# Side-chain preferences of an antibody Fv against a bacterial RAMA domain

The surface covered on the target, a bacterial RAMA domain-containing protein, ran from two helices across a loop and onto the face of several strands. It mixed aliphatic side chains with exposed backbone and polar groups. All structures and outcomes here are computational predictions, and none comes from an assay.

Target sequence: MGYIEIADVTLQMIIDAGIILPGTSVYNSVDENIVGVLNEDGSITLDINGQLKNFPYPSGAARAIVNLSVNGWIFWKIKENNLFNTLKHYKDLYLKLNPLKNKI

Starting Fv: VH: QVQLVQSGAEVKKPGASVKVSCKASGYTFTGYPIEWVRQAPRQGLEWMGEIHPRIGLRRLNQKFKDRVTMTRDTSTSTVYMELSSLRSEDTAVYYCARNEISIGFDYWGQGTLVTVSS VL: DIVMTQTPLSLSVTPGQPASISCRSSQSLESLIGTSYLYWYLHKPGQPPQLLIYEASKRASGVPDRFSGSGSGTDFTLKISRVEAEDVGVYYCMQGTKIPDTFGGGTKVEIK

Predicted structure:
Amino acid sequence: MGYIEIADVTLQMIIDAGIILPGTSVYNSVDENIVGVLNEDGSITLDINGQLKNFPYPSGAARAIVNLSVNGWIFWKIKENNLFNTLKHYKDLYLKLNPLKNKI
Amino acid sequence: QVQLVQSGAEVKKPGASVKVSCKASGYTFTGYPIEWVRQAPRQGLEWMGEIHPRIGLRRLNQKFKDRVTMTRDTSTSTVYMELSSLRSEDTAVYYCARNEISIGFDYWGQGTLVTVSS
Amino acid sequence: DIVMTQTPLSLSVTPGQPASISCRSSQSLESLIGTSYLYWYLHKPGQPPQLLIYEASKRASGVPDRFSGSGSGTDFTLKISRVEAEDVGVYYCMQGTKIPDTFGGGTKVEIK
Repeated sequence: MGYIEIADVTLQMIIDAGIILPGTSVYNSVDENIVGVLNEDGSITLDINGQLKNFPYPSGAARAIVNLSVNGWIFWKIKENNLFNTLKHYKDLYLKLNPLKNKI
Repeated sequence: QVQLVQSGAEVKKPGASVKVSCKASGYTFTGYPIEWVRQAPRQGLEWMGEIHPRIGLRRLNQKFKDRVTMTRDTSTSTVYMELSSLRSEDTAVYYCARNEISIGFDYWGQGTLVTVSS
Repeated sequence: DIVMTQTPLSLSVTPGQPASISCRSSQSLESLIGTSYLYWYLHKPGQPPQLLIYEASKRASGVPDRFSGSGSGTDFTLKISRVEAEDVGVYYCMQGTKIPDTFGGGTKVEIK
């Protein structure tokens, strides 16, 4: 591939591929009481001090919790069949299955 | 022993509102969305919407968006569905169900008959 | 909205005989990973609906192996290899790909 990487794989792309369903809860990897909900457009909705706030990206949602620059793809995990996987797991699955990324 | 127990049958006049409760037990209440589905007499099942109990986020069927309110009380593990401006075609059995994402609506309440008649 | 069309509307089946129910969606339910978010529910008389099949072909916990689902894309089938008296009720397919979640019109299964 002339280096046209998909500069960032988005949660919307992963959802549109059917790898994650919208409406799924996302949990902090360390504290499962920190919970968000994944929307159809790949955004994450959190309850911040009693108000619902919408964050376009996983890292922005994570920063709203810890007020630090963190990797949102590792910060958040999804429970599937009684197993937790980080968002990075689903991103990696998308990248493995998207042949356009791999052609060059 | 996942269980969803709904409030009892209701009879309402057109124009009134009804509020149906659904009390969850036997699992972590805040970990799963609760779905609302209704069935009118001699009709199929119709999805009304869902609520995510941890944060209160709702995803609603556009058909009901202006008339339905869904709330929850995490201290009692209970969700509520309120339907306003009732019409005779709202006569139905209303179900709550737990949604285990990707697996589906795996546990259902017993249903609540709402009858709207003049 | 994704329209779900079920056929037939009803079946009368001799006990021990197979039954087959078709469900068609107005658009593909298949994901890039090959998963179809298609569900089957059974609504028995006097009981709430119960989940039978998820992801088109996977049996939910506690569902007998006489129930099987198949299909992909827009065409799906539920089969009961040997219908028993306890299988009487209305069967519904549902898609969970896009809100609103939508059900088929139902197929009533009765015993002759």

Binder residues carry H: or L: for the heavy or light chain, and target residues have no prefix. Numbering is sequential along each chain and follows no antibody scheme. Each candidate was made from, and compared with, the incumbent, the best design up to that point.

## 1. L:T97R

L:T97R, in CDR-L3, gave a predicted gain and was carried forward. Threonine had made no steady contact, whereas arginine hydrogen-bonded to the backbone of the helix residue D16. Its length probably brought a donor within reach of the carbonyl.

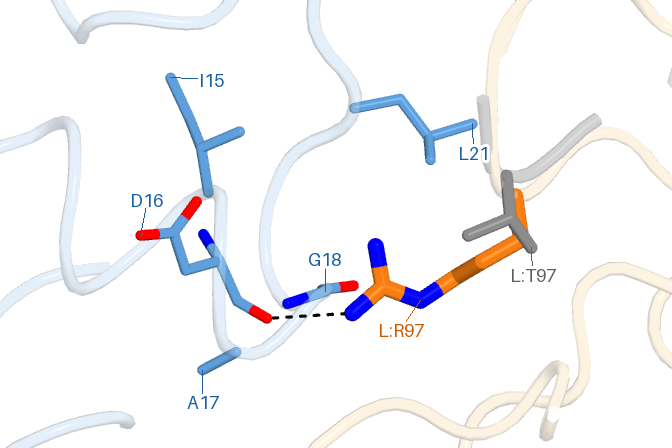
L:T97R is shown with the old side chain in gray, the new one in orange and target residues, including D16, A17 and G18, in blue. Here and below, any dashes link polar atoms that lie close in one sampled model; the discussion ignores those that don't recur across predictions.

## 2. H:I55V

H:I55V, in CDR-H2, was computed to be unfavorable and was dropped. Isoleucine had lain against V37, T45, D47 and L52 on the strands. Valine exchanged D47 for L46, and contacts shifted elsewhere, notably at H:H52. One carbon smaller, it may have filled this patch less well.

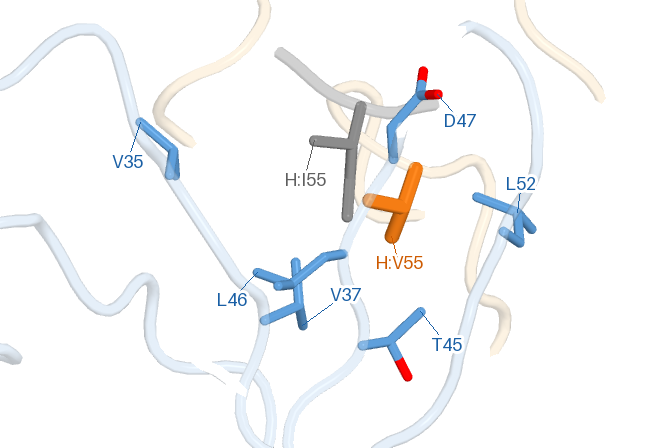
H:I55V is shown against V37, T45, L46, D47 and L52.

## 3. L:L32Y

The calculation strongly disfavored L:L32Y, in CDR-L1. Tyrosine preserved the backbone-to-backbone hydrogen bond with A17 and still touched A17 and L97, but lost leucine's contacts with I19 and Y94. A long, flat ring apparently fitted between the helices less well than a branched aliphatic group.

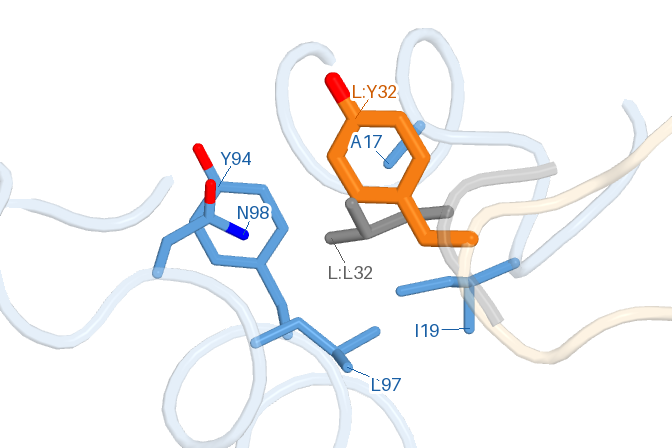
L:L32Y appears among A17, I19, Y94 and L97.

## 4. H:G31D + L:S31L + L:L32V + L:I99P

Combining H:G31D + L:S31L + L:L32V + L:I99P brought a large predicted loss. In the incumbent, L:S31 rested on G18 and L:L32 against the helices, while H:G31 and L:I99 only grazed Y27 and E40, respectively. The candidate could not be placed reliably on the target, so no new contacts were available to apportion the loss.

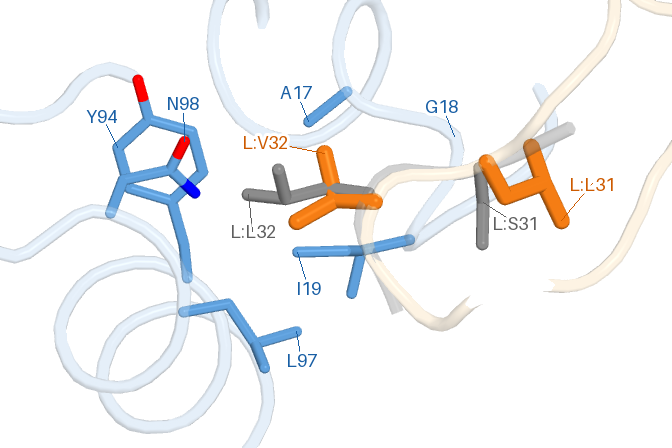
L:L32V and L:S31L are drawn with A17, G18, I19, Y94 and L97.

## 5. L:S31L

On its own, L:S31L was computed to be highly unfavorable. Serine had sat against G18, and with leucine the model found no dependable binding orientation. Because glycine lets a partner approach the backbone closely, a bulky branch may have had no room. This mutation alone could have accounted for the previous candidate's loss.

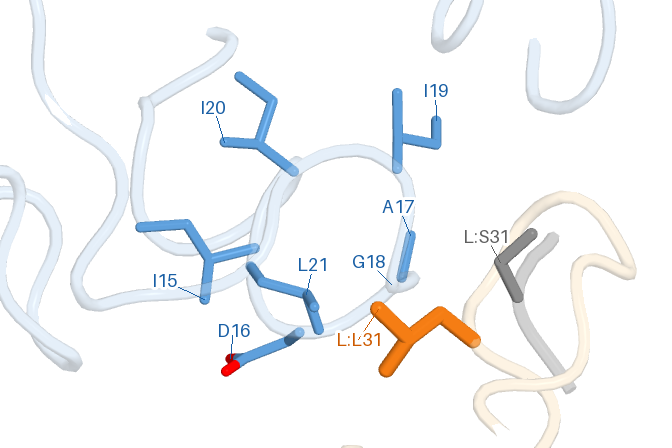
L:S31L is laid onto the earlier design's pose beside A17, G18 and I19.

## 6. L:I33V

L:I33V left the prediction essentially unchanged, and the incumbent stayed. Valine retained this CDR-L1 position's contacts with I19 and L97 but no longer reached L93, suggesting that the last contact contributed little.

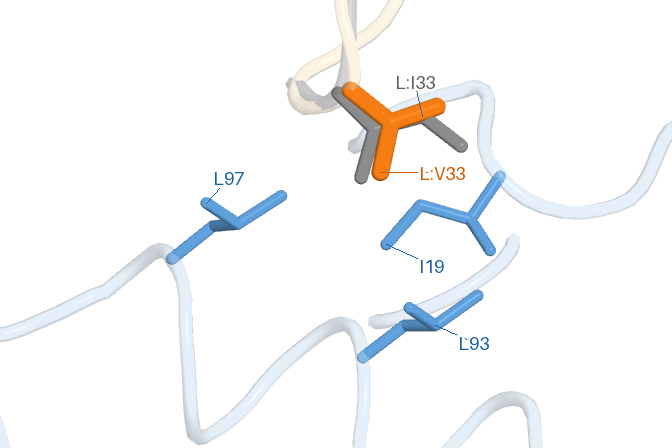
L:I33V is seen with I19, L93 and L97.

## 7. H:R54Q + H:L57Y + L:S31F + L:Y37F

A large predicted loss followed H:R54Q + H:L57Y + L:S31F + L:Y37F. Previously, H:R54 had hydrogen-bonded to N33 and L:Y37 to the G18 backbone, while H:L57 covered V37, T45 and L52. No trustworthy complex emerged afterward. Crowding by L:F31 at G18 and removal of the L:Y37 hydroxyl were plausible causes, but neither was isolated.

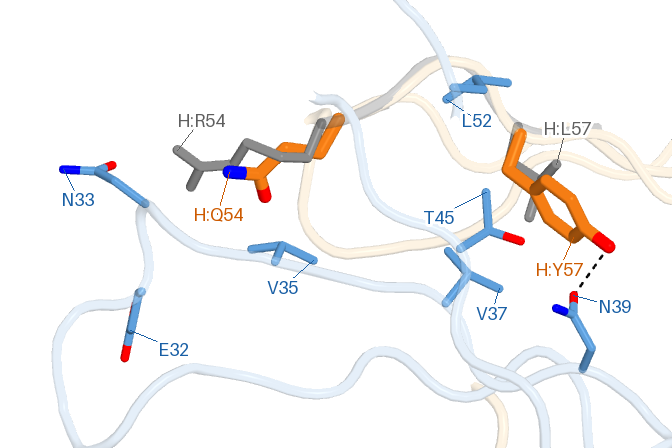
H:L57Y and H:R54Q are shown near N33, V35, V37, T45 and L52.

## 8. H:S102Y

H:S102Y, in CDR-H3, was favored by the calculation and joined the incumbent. Serine's hydrogen bond to N81 gave way to one with the L21 backbone, and the ring lay against L21, T24 and E80. Tyrosine seemed to supply both reach and packing surface. Elsewhere, L:I33 lost touch with L93.

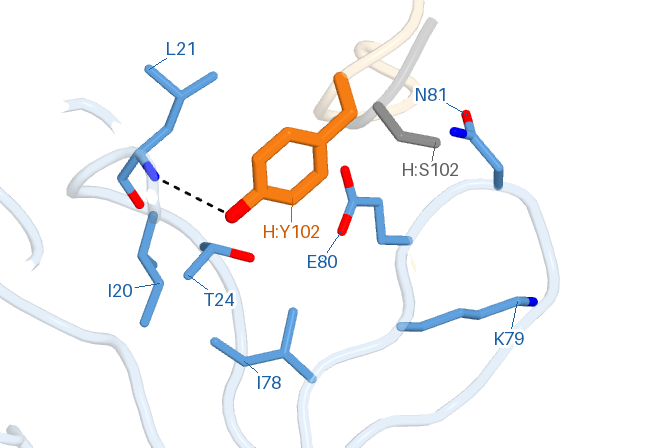
H:S102Y appears with L21, T24, E80 and N81.

## 9. H:Y102F

H:Y102F produced a predicted loss, so tyrosine remained. Without the hydroxyl, the bond to the L21 backbone disappeared, and the ring contacted I78 and E80, leaving L21 and T24. The hydroxyl probably anchored the ring against the target loop.

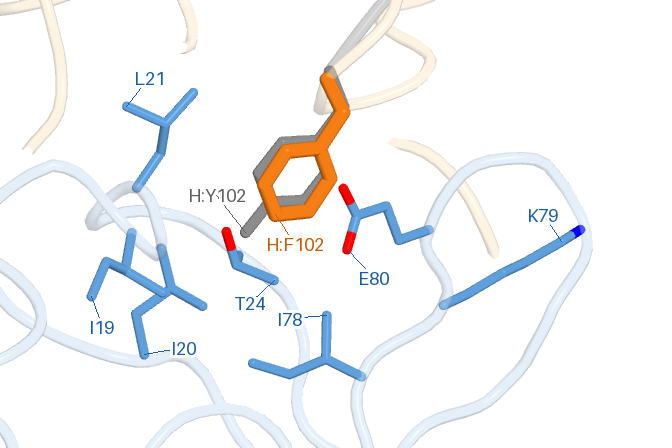
H:Y102F is drawn among L21, T24, I78 and E80.

## 10. H:G31D + H:R54K + L:I99Y + L:D101Y

The set H:G31D + H:R54K + L:I99Y + L:D101Y was computed to be favorable, and all four were kept. In CDR-L3, L:Y99 added P22 and G23 to isoleucine's contact with E40, and L:Y101 brushed P22 where aspartate had made no lasting contact. H:D31, like glycine, only skimmed Y27, while H:K54 kept V35 but lost N33 and its hydrogen bond.

Nearby, H:R59 traded its G23 contact and E40 salt bridge for hydrogen bonds to N39 and the L38 backbone, and H:I101 picked up L21. Aromatic rings pack well against proline and glycine, which made L:Y99 a plausible contributor, but the credit belonged to the set.

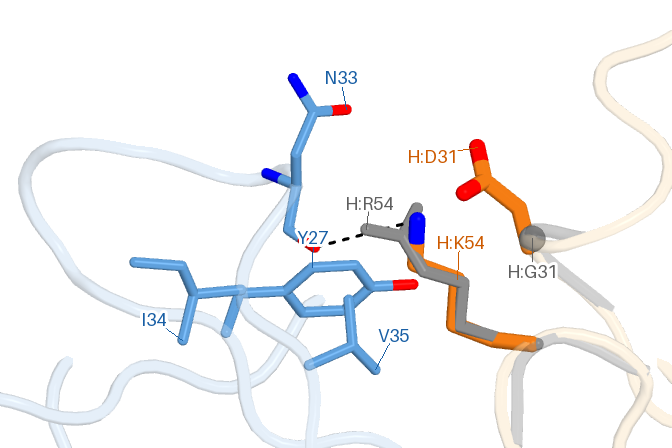
H:R54K and H:G31D are shown with Y27, N33 and V35.

## 11. H:Y32A + H:I101P + L:L29I + L:Y37W

H:Y32A + H:I101P + L:L29I + L:Y37W came out about neutral in the calculation and was not adopted. Neither H:Y32 nor L:L29 engaged the target steadily, nor did their replacements. H:P101 gave up L21 and G23 for glancing contacts with K79 and N81. L:W37 lost tyrosine's packing on G18 but kept the hydrogen bond to its backbone and the L21 contact, consistent with indole serving as an alternative donor.

Elsewhere, H:Y102 gained I78 and L:R97 gained G18, while L:E55 came close to the like-charged E80. Gains and losses may have cancelled.

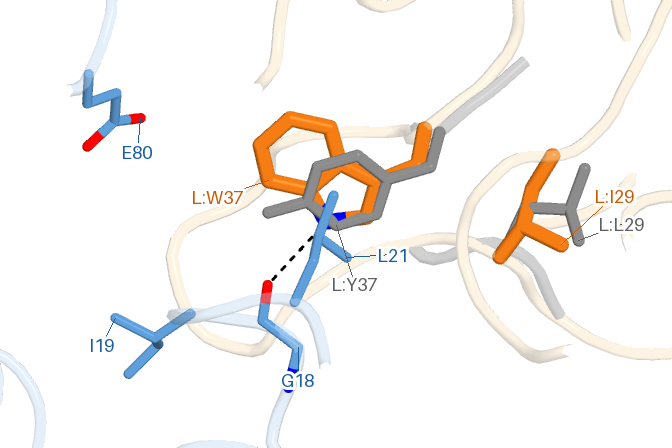
L:Y37W and L:L29I are seen with G18, I19, L21 and E80.

## 12. L:S31M

The calculation disfavored L:S31M. Methionine still lay on G18, as serine had, but L:Y99 lost G23. The penalty was milder than with leucine, perhaps because an unbranched chain could bend away from a tight spot.

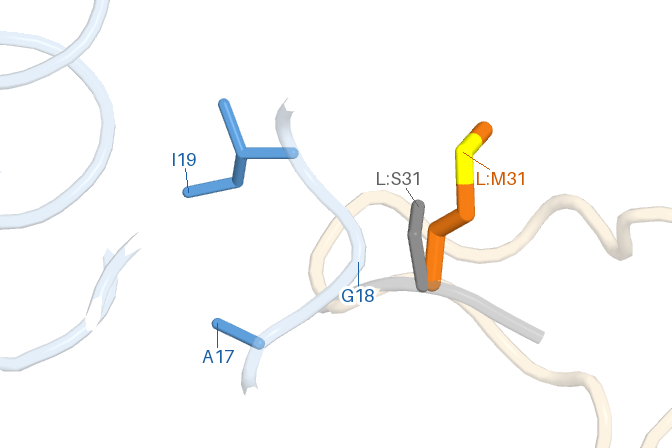
L:S31M appears beside A17, G18 and I19.

## 13. H:H52D

With H:H52D, in CDR-H2, came a predicted loss. Aspartate kept histidine's V37 contact but not its hydrogen bond to S25. H:Y102 lost its packing on T24, and L:Y99 lost G23 while gaining a bond to the P22 backbone. Burying a carboxylate beside valine may have been costly.

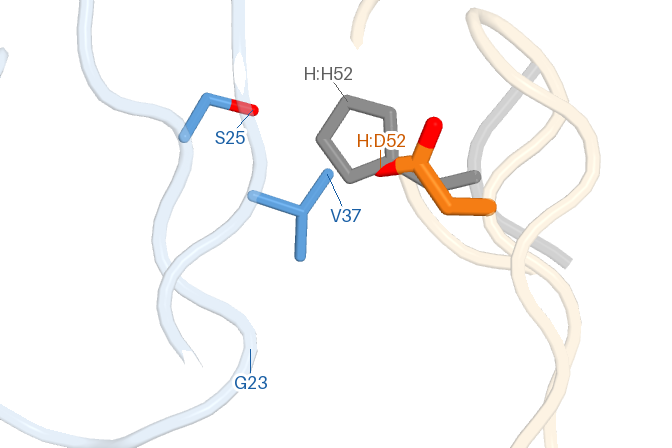
H:H52D is drawn with G23, S25 and V37.

## 14. H:L57S

H:L57S made no appreciable predicted difference, and leucine was retained. Serine scarcely reached V37, T45 and L52, which leucine had covered, while L:Y99 gained a hydrogen bond to the P22 backbone. The lost packing may have been dispensable because H:I55 covered the same residues.

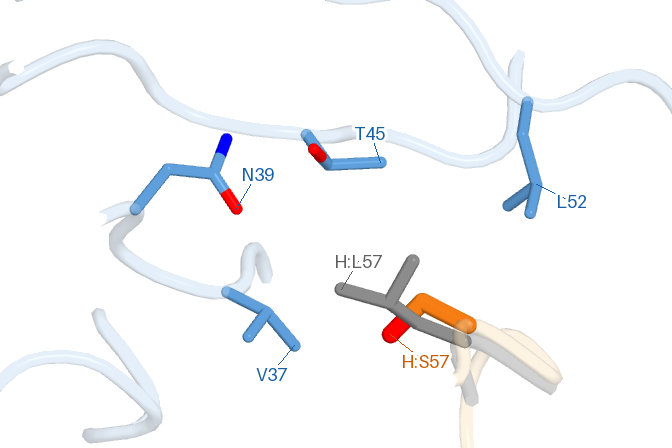
H:L57S is shown over V37, T45 and L52.

## 15. H:H52F

H:H52F was computed to be roughly neutral, leaving the incumbent in place. Phenylalanine gave up the S25 hydrogen bond, kept V37 and added G23. Since aspartate lost the same bond and fared worse, ring packing apparently could stand in for it.

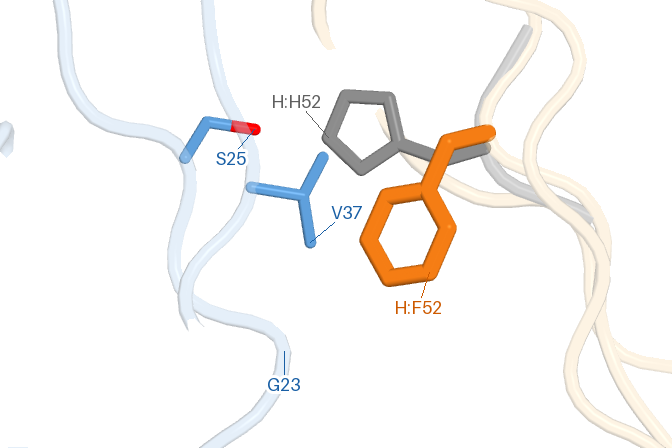
H:H52F is seen against G23, S25 and V37.

## The final design and what the target wants

The best design was candidate 10, a large predicted gain over the start. It carried H:G31D + H:R54K + H:S102Y + L:T97R + L:I99Y + L:D101Y, and its interface was modelled with confidence.

Final Fv: VH: QVQLVQSGAEVKKPGASVKVSCKASGYTFTDYPIEWVRQAPRQGLEWMGEIHPKIGLRRLNQKFKDRVTMTRDTSTSTVYMELSSLRSEDTAVYYCARNEIYIGFDYWGQGTLVTVSS VL: DIVMTQTPLSLSVTPGQPASISCRSSQSLESLIGTSYLYWYLHKPGQPPQLLIYEASKRASGVPDRFSGSGSGTDFTLKISRVEAEDVGVYYCMQGRKYPYTFGGGTKVEIK

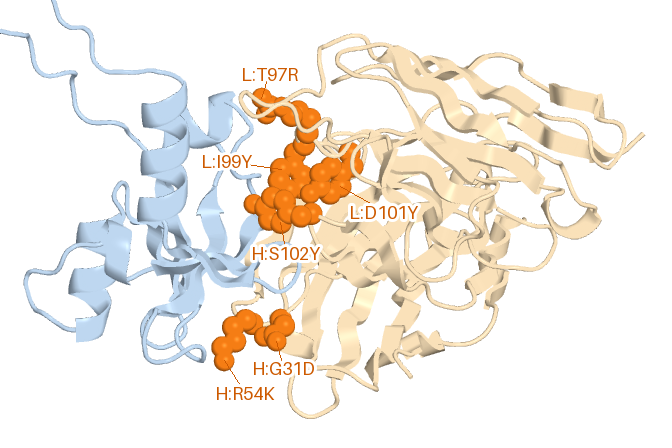
The whole final complex is shown with the target in pale blue, the binder in pale orange and the side chains that differ from the start as orange spheres.

On the helical side, the predictions favored a small L:S31 against G18, leucine at L:L32 against A17, I19, Y94 and L97, and the long donor L:R97 reaching the D16 backbone. Along the central loop they favored aromatic donors, most clearly H:Y102 at the L21 backbone, with L:Y37 playing a similar role at G18. L:Y99 covered P22 and G23, although its support came only from a combination. On the strands they favored the full bulk of H:I55 and a ring, histidine or phenylalanine, at H:H52, whereas H:L57 and L:I33 tolerated smaller residues.

The calculations argued against bulk at L:S31, tyrosine in place of L:L32, valine for H:I55, aspartate for H:H52 and removal of the H:Y102 hydroxyl.